# A nanobody against an actinomycete DUF4440 protein

The target was a DUF4440 domain-containing protein from Actinomycetes, possibly a single domain of a longer chain.

Target sequence: MVGKDVERVIGNELRLLTPAVRRSAEQVEKLLHPDFVEFGSSGRRWDRRAMVAAIGNELTDSEAPDVAEMRGLSDAVVLVTYLTDRTGRRARRSSLWRKADDGTWLLYFHQGTPLPT

Starting nanobody: QVQLQESGGGLVQAGESLRLSCAASGGLSSIKWMGWFRQAPGKEREFVASILVSEGVTYAMDFVKGRFTISRDNSKNTLYLQMNSLKPEDTAVYYCAASLSPDLNRRAGAYDYWGQGTQVTVSS

Predicted structure:
Amino acid sequence: MVGKDVERVIGNELRLLTPAVRRSAEQVEKLLHPDFVEFGSSGRRWDRRAMVAAIGNELTDSEAPDVAEMRGLSDAVVLVTYLTDRTGRRARRSSLWRKADDGTWLLYFHQGTPLPT
Amino acid sequence: QVQLQESGGGLVQAGESLRLSCAASGGLSSIKWMGWFRQAPGKEREFVASILVSEGVTYAMDFVKGRFTISRDNSKNTLYLQMNSLKPEDTAVYYCAASLSPDLNRRAGAYDYWGQGTQVTVSS
Repeated sequence: MVGKDVERVIGNELRLLTPAVRRSAEQVEKLLHPDFVEFGSSGRRWDRRAMVAAIGNELTDSEAPDVAEMRGLSDAVVLVTYLTDRTGRRARRSSLWRKADDGTWLLYFHQGTPLPT
Repeated sequence: QVQLQESGGGLVQAGESLRLSCAASGGLSSIKWMGWFRQAPGKEREFVASILVSEGVTYAMDFVKGRFTISRDNSKNTLYLQMNSLKPEDTAVYYCAASLSPDLNRRAGAYDYWGQGTQVTVSS
């Protein structure tokens, strides 16, 4: 039951990692849940509005994830986990995606946890 | 069983273009990712690019970004690698691969099916 939904979710995660998408407020807004919150790897809390305004200003030429794993927690919730490495600044990341009433998948929560140096 | 057959390799001069094709047959409905790897003499097999079949989202390594484009023709079950602005360091055997897992994975060990490879040689 979760197979096609899981593929949609990893596709959306990859779209959010794409520089062209990150520089488009419209495209980012279409992927974020209205109640979106992120705890960044610096510990800062970002809401949807703050994230849309800031995400395009981050240079994310860091190597894309080596492996991204998905877990369907329910028919409407998928957890994605992966590792990023931005010029030696590594962080483990988790994303919770929720299925909206119209069938679209929106990023509900993201957290980056920096690895020890 | 999934079967993959590459074609389109050859000898070209630096700066020229080449398009690789990979025809897929067999149990195609189970394939989640299709991708290209390459292996230069004396080196390990290296991930180049992949596409998530159901979503059409592509992912490519930085060393080929802007020069190589992965694409897929769903009606012909054919994967392509358009290689532009070729450099001598692109010389390698290029392999088509398919994965049954929806997880993103750049490691060769995560791919379940492989083609025989096609040689690309770029002379200066």

Numbering runs sequentially along each chain, without an antibody scheme. The target's site comprised a helical face from V6 to R15, a loop from D61 to A68, and the strand residues E69 and M70. All structures and binding effects here came from computation rather than experiment. Each variant was built on, and compared with, the current lead, initially the starting nanobody.

## The helical face

The first variant was V57I/P102K. Binder V57 lay against target G11, L14 and R15, and P102, in CDR3, against V6. Given these edits, the model expected diminished binding. Both replacements kept the same partners, so the contacts did not explain the decline.

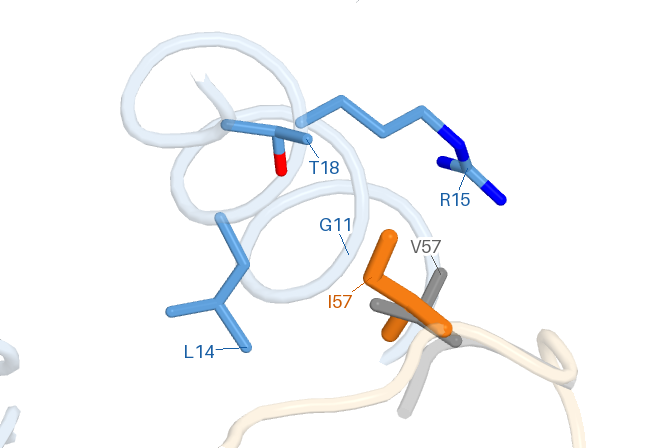
V57I beside target G11, L14 and R15, with the old side chain gray, the new one orange and the target blue. These views use one predicted model apiece and draw its polar contacts as dashes; the text follows the consensus of the predictions, so the two can differ.

E55N/R107Y replaced two charged binder residues. E55 touched target E7 and R8 and formed salt bridges with R8 and R15, while R107 paired with D66. Per the model, affinity probably fell sharply. No reliable pose emerged, plausibly because neither replacement could sustain a salt bridge, although their separate costs were unknown.

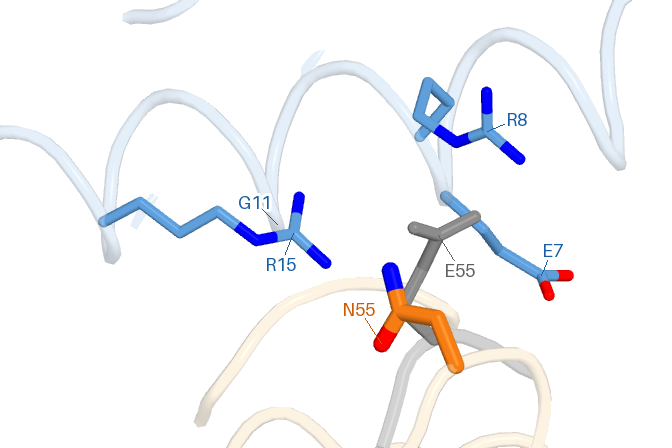
E55N, overlaid on the current lead's pose, near target E7, R8 and R15.

P102H changed only the proline resting on target V6. The substitution was predicted to be roughly neutral for affinity. Histidine retained V6 and added packing and a hydrogen bond to E7, but binder K32 stopped packing against E7. Gain and loss may have cancelled.

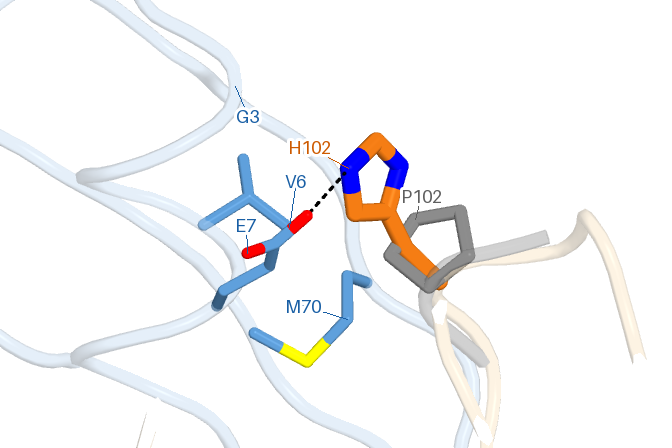
P102H beside target V6, E7 and M70.

P102W put a larger ring at the same V6 contact, and came out behind the current lead in predicted binding. Tryptophan reached target G3, V6 and E7, and binder W33 gained I10, while K32 again lost its packing on E7. The wider contact brought no benefit, perhaps because so much bulk fitted poorly.

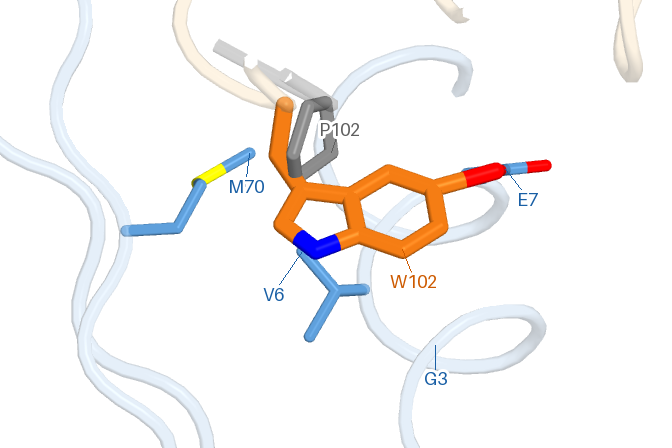
P102W beside target G3, V6 and E7.

## The strand and the adjoining helix

D103Y/L104F altered neighbouring CDR3 residues. D103 contacted target A68 and E69 and hydrogen-bonded to the M70 backbone; L104 touched P65 and shared a backbone hydrogen bond with A68. The modelled binder held the target more firmly, and this variant became the current lead. Y103 lay against V6, E69 and M70 without the hydrogen bond, F104 preserved leucine's contacts, and binder R106 lost its packing on D66. Added aromatic surface or removal of an acid beside E69 may have helped, but neither edit was isolated.

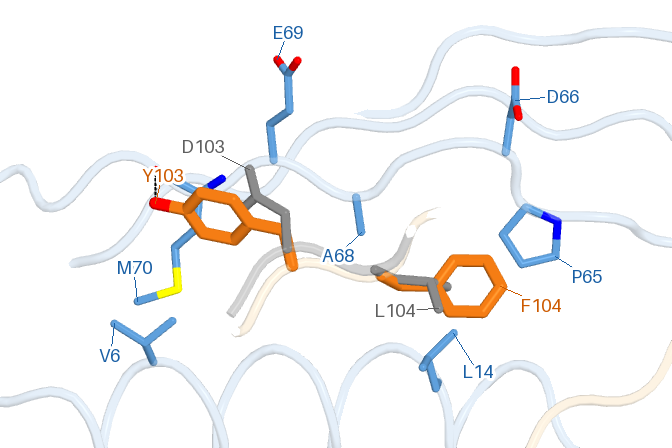
D103Y/L104F among target V6, P65, A68, E69 and M70.

L52Q/V57R changed CDR2, where L52 rested on target E7 and V57 on L14 and R15. The model expected greatly diminished binding and could not place the binder with confidence. Both edits made hydrophobic positions polar, and arginine would have brought a like charge close to R15.

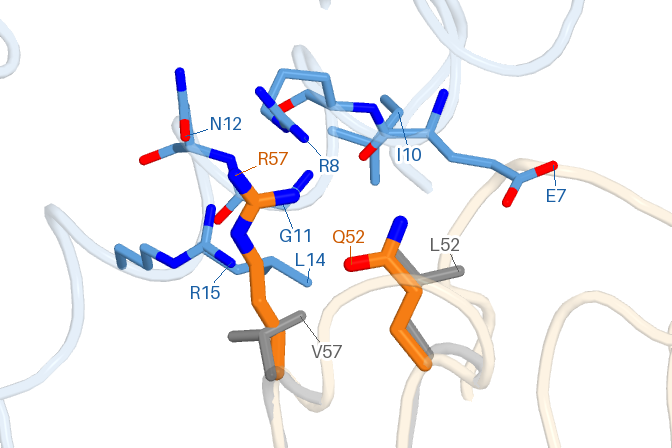
L52Q/V57R, overlaid on the current lead's pose, near target E7, L14 and R15.

Y103N replaced the tyrosine contacting target V6, E69 and M70. Per the model, it probably lowered affinity a great deal. The pose shifted: N103 met R71 and the G72 backbone, while binder Y59 packed against V67 and hydrogen-bonded to its backbone. F104 also moved to V67, losing P65 and its backbone bond to A68. In this background, asparagine apparently failed to keep CDR3 in register.

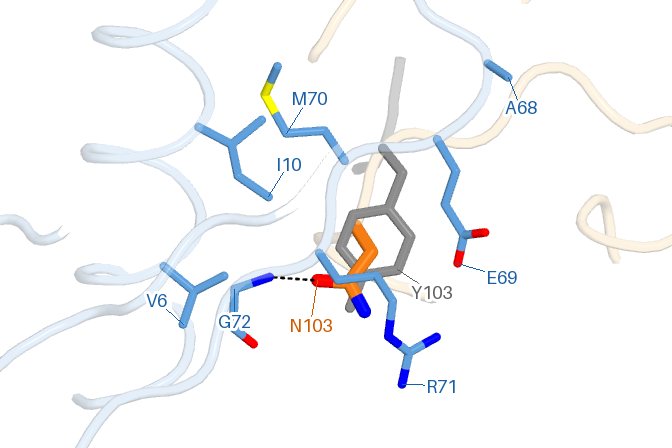
Y103N near target E69, M70, R71 and G72.

## The surroundings of target E7

In S54A/P102E, the original serine hydrogen-bonded to target E7 and the proline touched V6. The pair severely reduced predicted affinity, leaving no dependable pose. Alanine lacked the bonding hydroxyl and glutamate introduced an acid near E7; either could have been responsible.

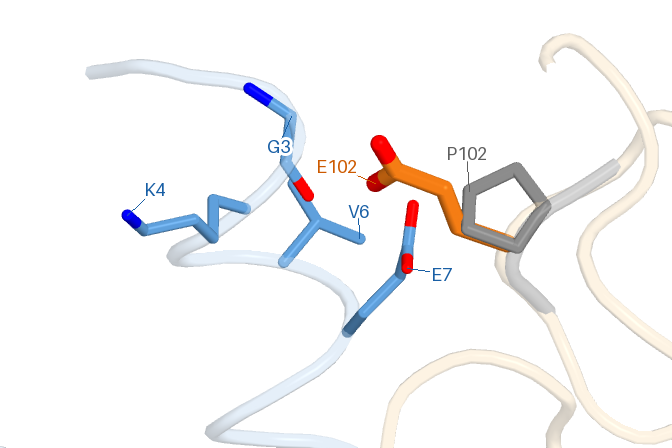
P102E, overlaid on the current lead's pose, near target V6 and E7.

K32N/E55Q exchanged two charges for amides. K32, in CDR1, packed and formed a salt bridge with target E7. E55 touched E7 and R8, paired with R8 and R15, and bonded to R15 through its backbone. This variant fell far behind the current lead in the prediction, and its placement was uncertain. Neutral amides presumably could not replace the charge pairing along the helix.

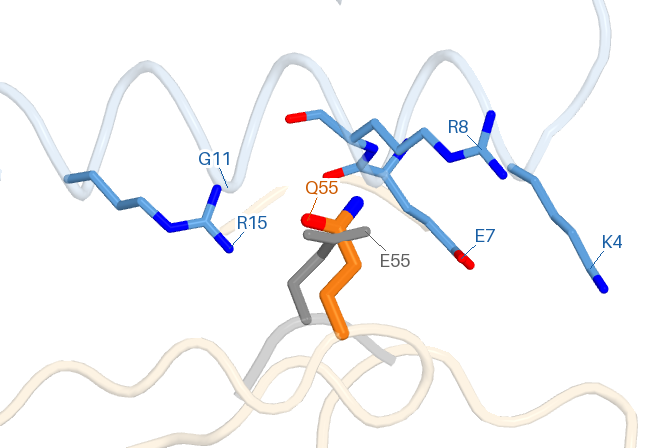
E55Q near target E7, R8 and R15.

L52Q/Y103L changed the leucine against target E7 and the tyrosine against V6, E69 and M70. The modelled binder held the target less firmly. Q52 hydrogen-bonded to the E7 backbone, L103 touched I10 and M70, and binder E55 lost its packing on E7. The new bond perhaps failed to repay the lost packing. Since L52Q permitted a pose here, V57R probably contributed to the earlier, larger drop.

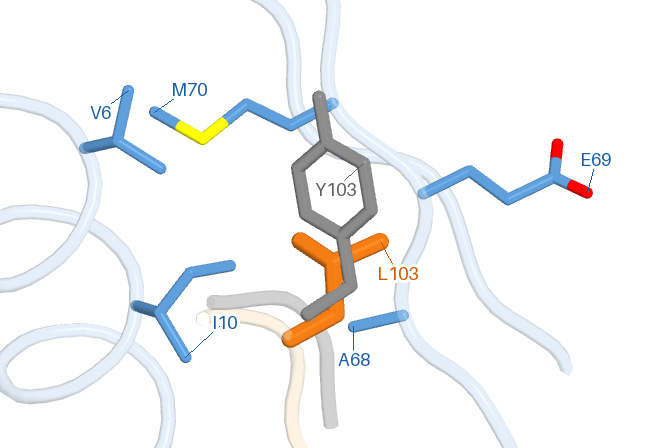
Y103L beside target V6, I10, E69 and M70.

## The loop and the helix–strand junction

Y59N/Y103N replaced two binder tyrosines. Y59, in CDR2, lay against target A64 and hydrogen-bonded to the E63 backbone, while Y103 contacted V6, E69 and M70. The model expected improved binding, and this variant became the current lead. N59 only grazed A64, and N103 touched E69 and bonded to the M70 backbone, as the original aspartate had. Binder P102 gained M70, R106 regained its packing on D66, and F104 lost P65.

Only Y59N distinguished this variant from Y103N alone, so it accounted for the reversal. Removing Y59 may have disfavoured the shifted pose in which that tyrosine engaged V67. Whether Y59N would help by itself remained untested.

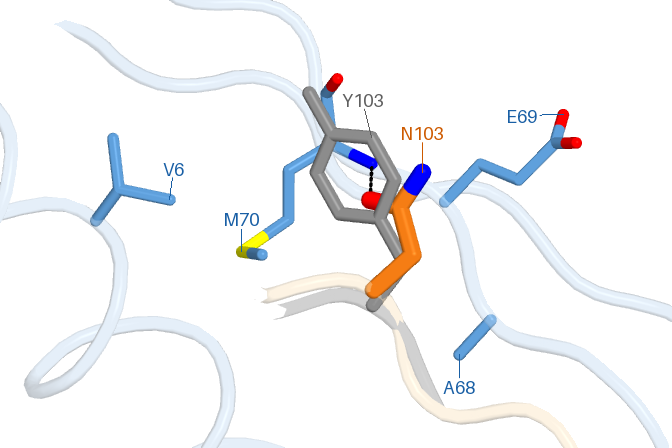
Y103N beside target A68, E69 and M70.

K32R substituted another basic residue for the lysine that packed and paired with target E7. Per the model, this probably lowered affinity. Arginine kept the salt bridge but not the packing, suggesting that side-chain shape mattered alongside charge.

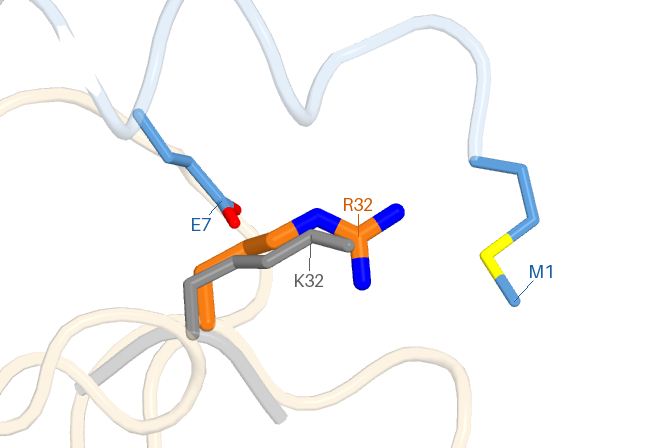
K32R near target M1 and E7.

R106W/R107N altered the CDR3 segment facing the target loop. R106 touched A64 and D66, and held D66 through both a salt bridge and a backbone hydrogen bond; R107 merely brushed D66 and V67. Predicted affinity was much reduced, and no credible pose was found. Loss of the R106 pairing was the likelier cause, although R107N also removed positive charge near this acidic loop.

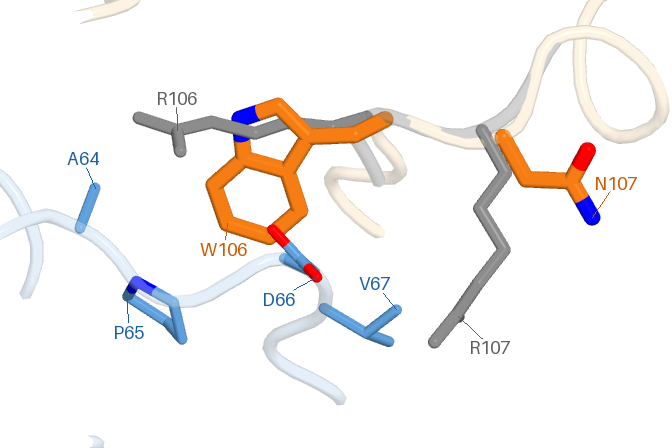
R106W/R107N, overlaid on the current lead's pose, near target A64, D66 and V67.

S54G/P102V changed the serine bonded to target E7 and the proline now touching V6 and M70. It came out behind the current lead in predicted binding. G54 scarcely reached E7, V102 contacted V6, E7 and M70, and binder F104 regained P65 while K32 lost its packing on E7. A weakened hold on E7 plausibly outweighed the added contacts.

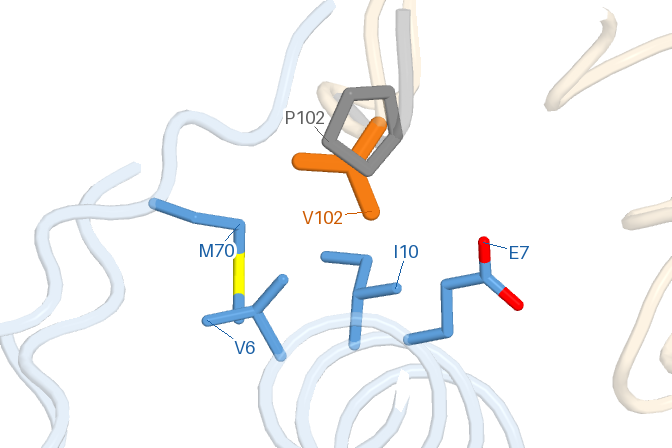
P102V beside target V6, E7 and M70.

P102A placed alanine at that same contact with target V6 and M70. The modelled binder held the target more firmly, and the edit was retained. Alanine made only glancing contact with V6, E7, I10 and M70, so additional packing did not explain the gain. A small residue free of proline's ring may have let CDR3 settle more comfortably.

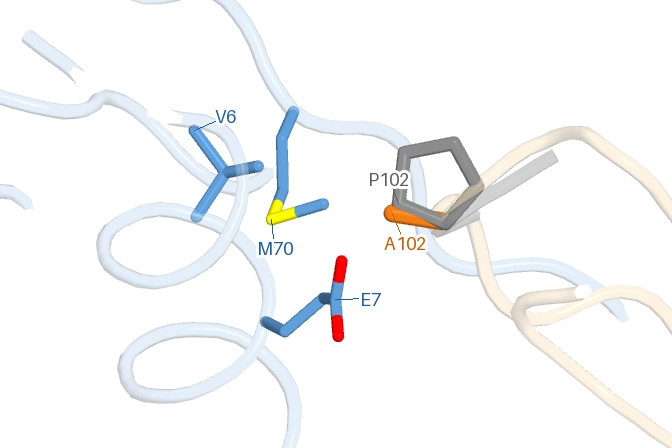
P102A beside target V6, E7 and M70.

## The interface as a whole

The best design carried Y59N/P102A/D103N/L104F relative to the start. Its predicted binding was far better, and its interface was modelled with confidence.

Final nanobody: QVQLQESGGGLVQAGESLRLSCAASGGLSSIKWMGWFRQAPGKEREFVASILVSEGVTNAMDFVKGRFTISRDNSKNTLYLQMNSLKPEDTAVYYCAASLSANFNRRAGAYDYWGQGTQVTVSS

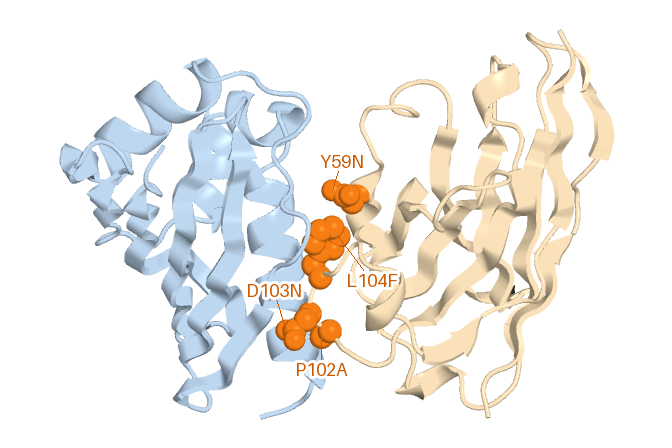
The final complex, with the target pale blue, the binder pale orange and the side chains changed from the start as orange spheres.

On the target helix, the predictions favored complementary charge: binder K32 and the S54 hydroxyl against E7, and E55 against R8 and R15. Hydrophobic residues supplied the packing, with L52 on E7, W33 on L14, and V57 on G11, L14 and R15.

Along the target loop and strand, they favored backbone hydrogen bonds, from binder N103 to M70, F104 to A68 and R106 to D66. The F104 ring reached I10 and L14, N105 rested on V67, and the basic R106 and framework K65 paired with D66 and D61. Position 102 did best with alanine, though it tolerated histidine, and asparagine at 103 was favored only together with N59.

The predictions argued against tryptophan at binder position 102 and arginine at 32. With less certainty, because those edits came in pairs, they also disfavored neutralizing the salt bridges, removing the S54 hydroxyl, making 52 or 57 polar, and placing like charges beside target E7 or R15.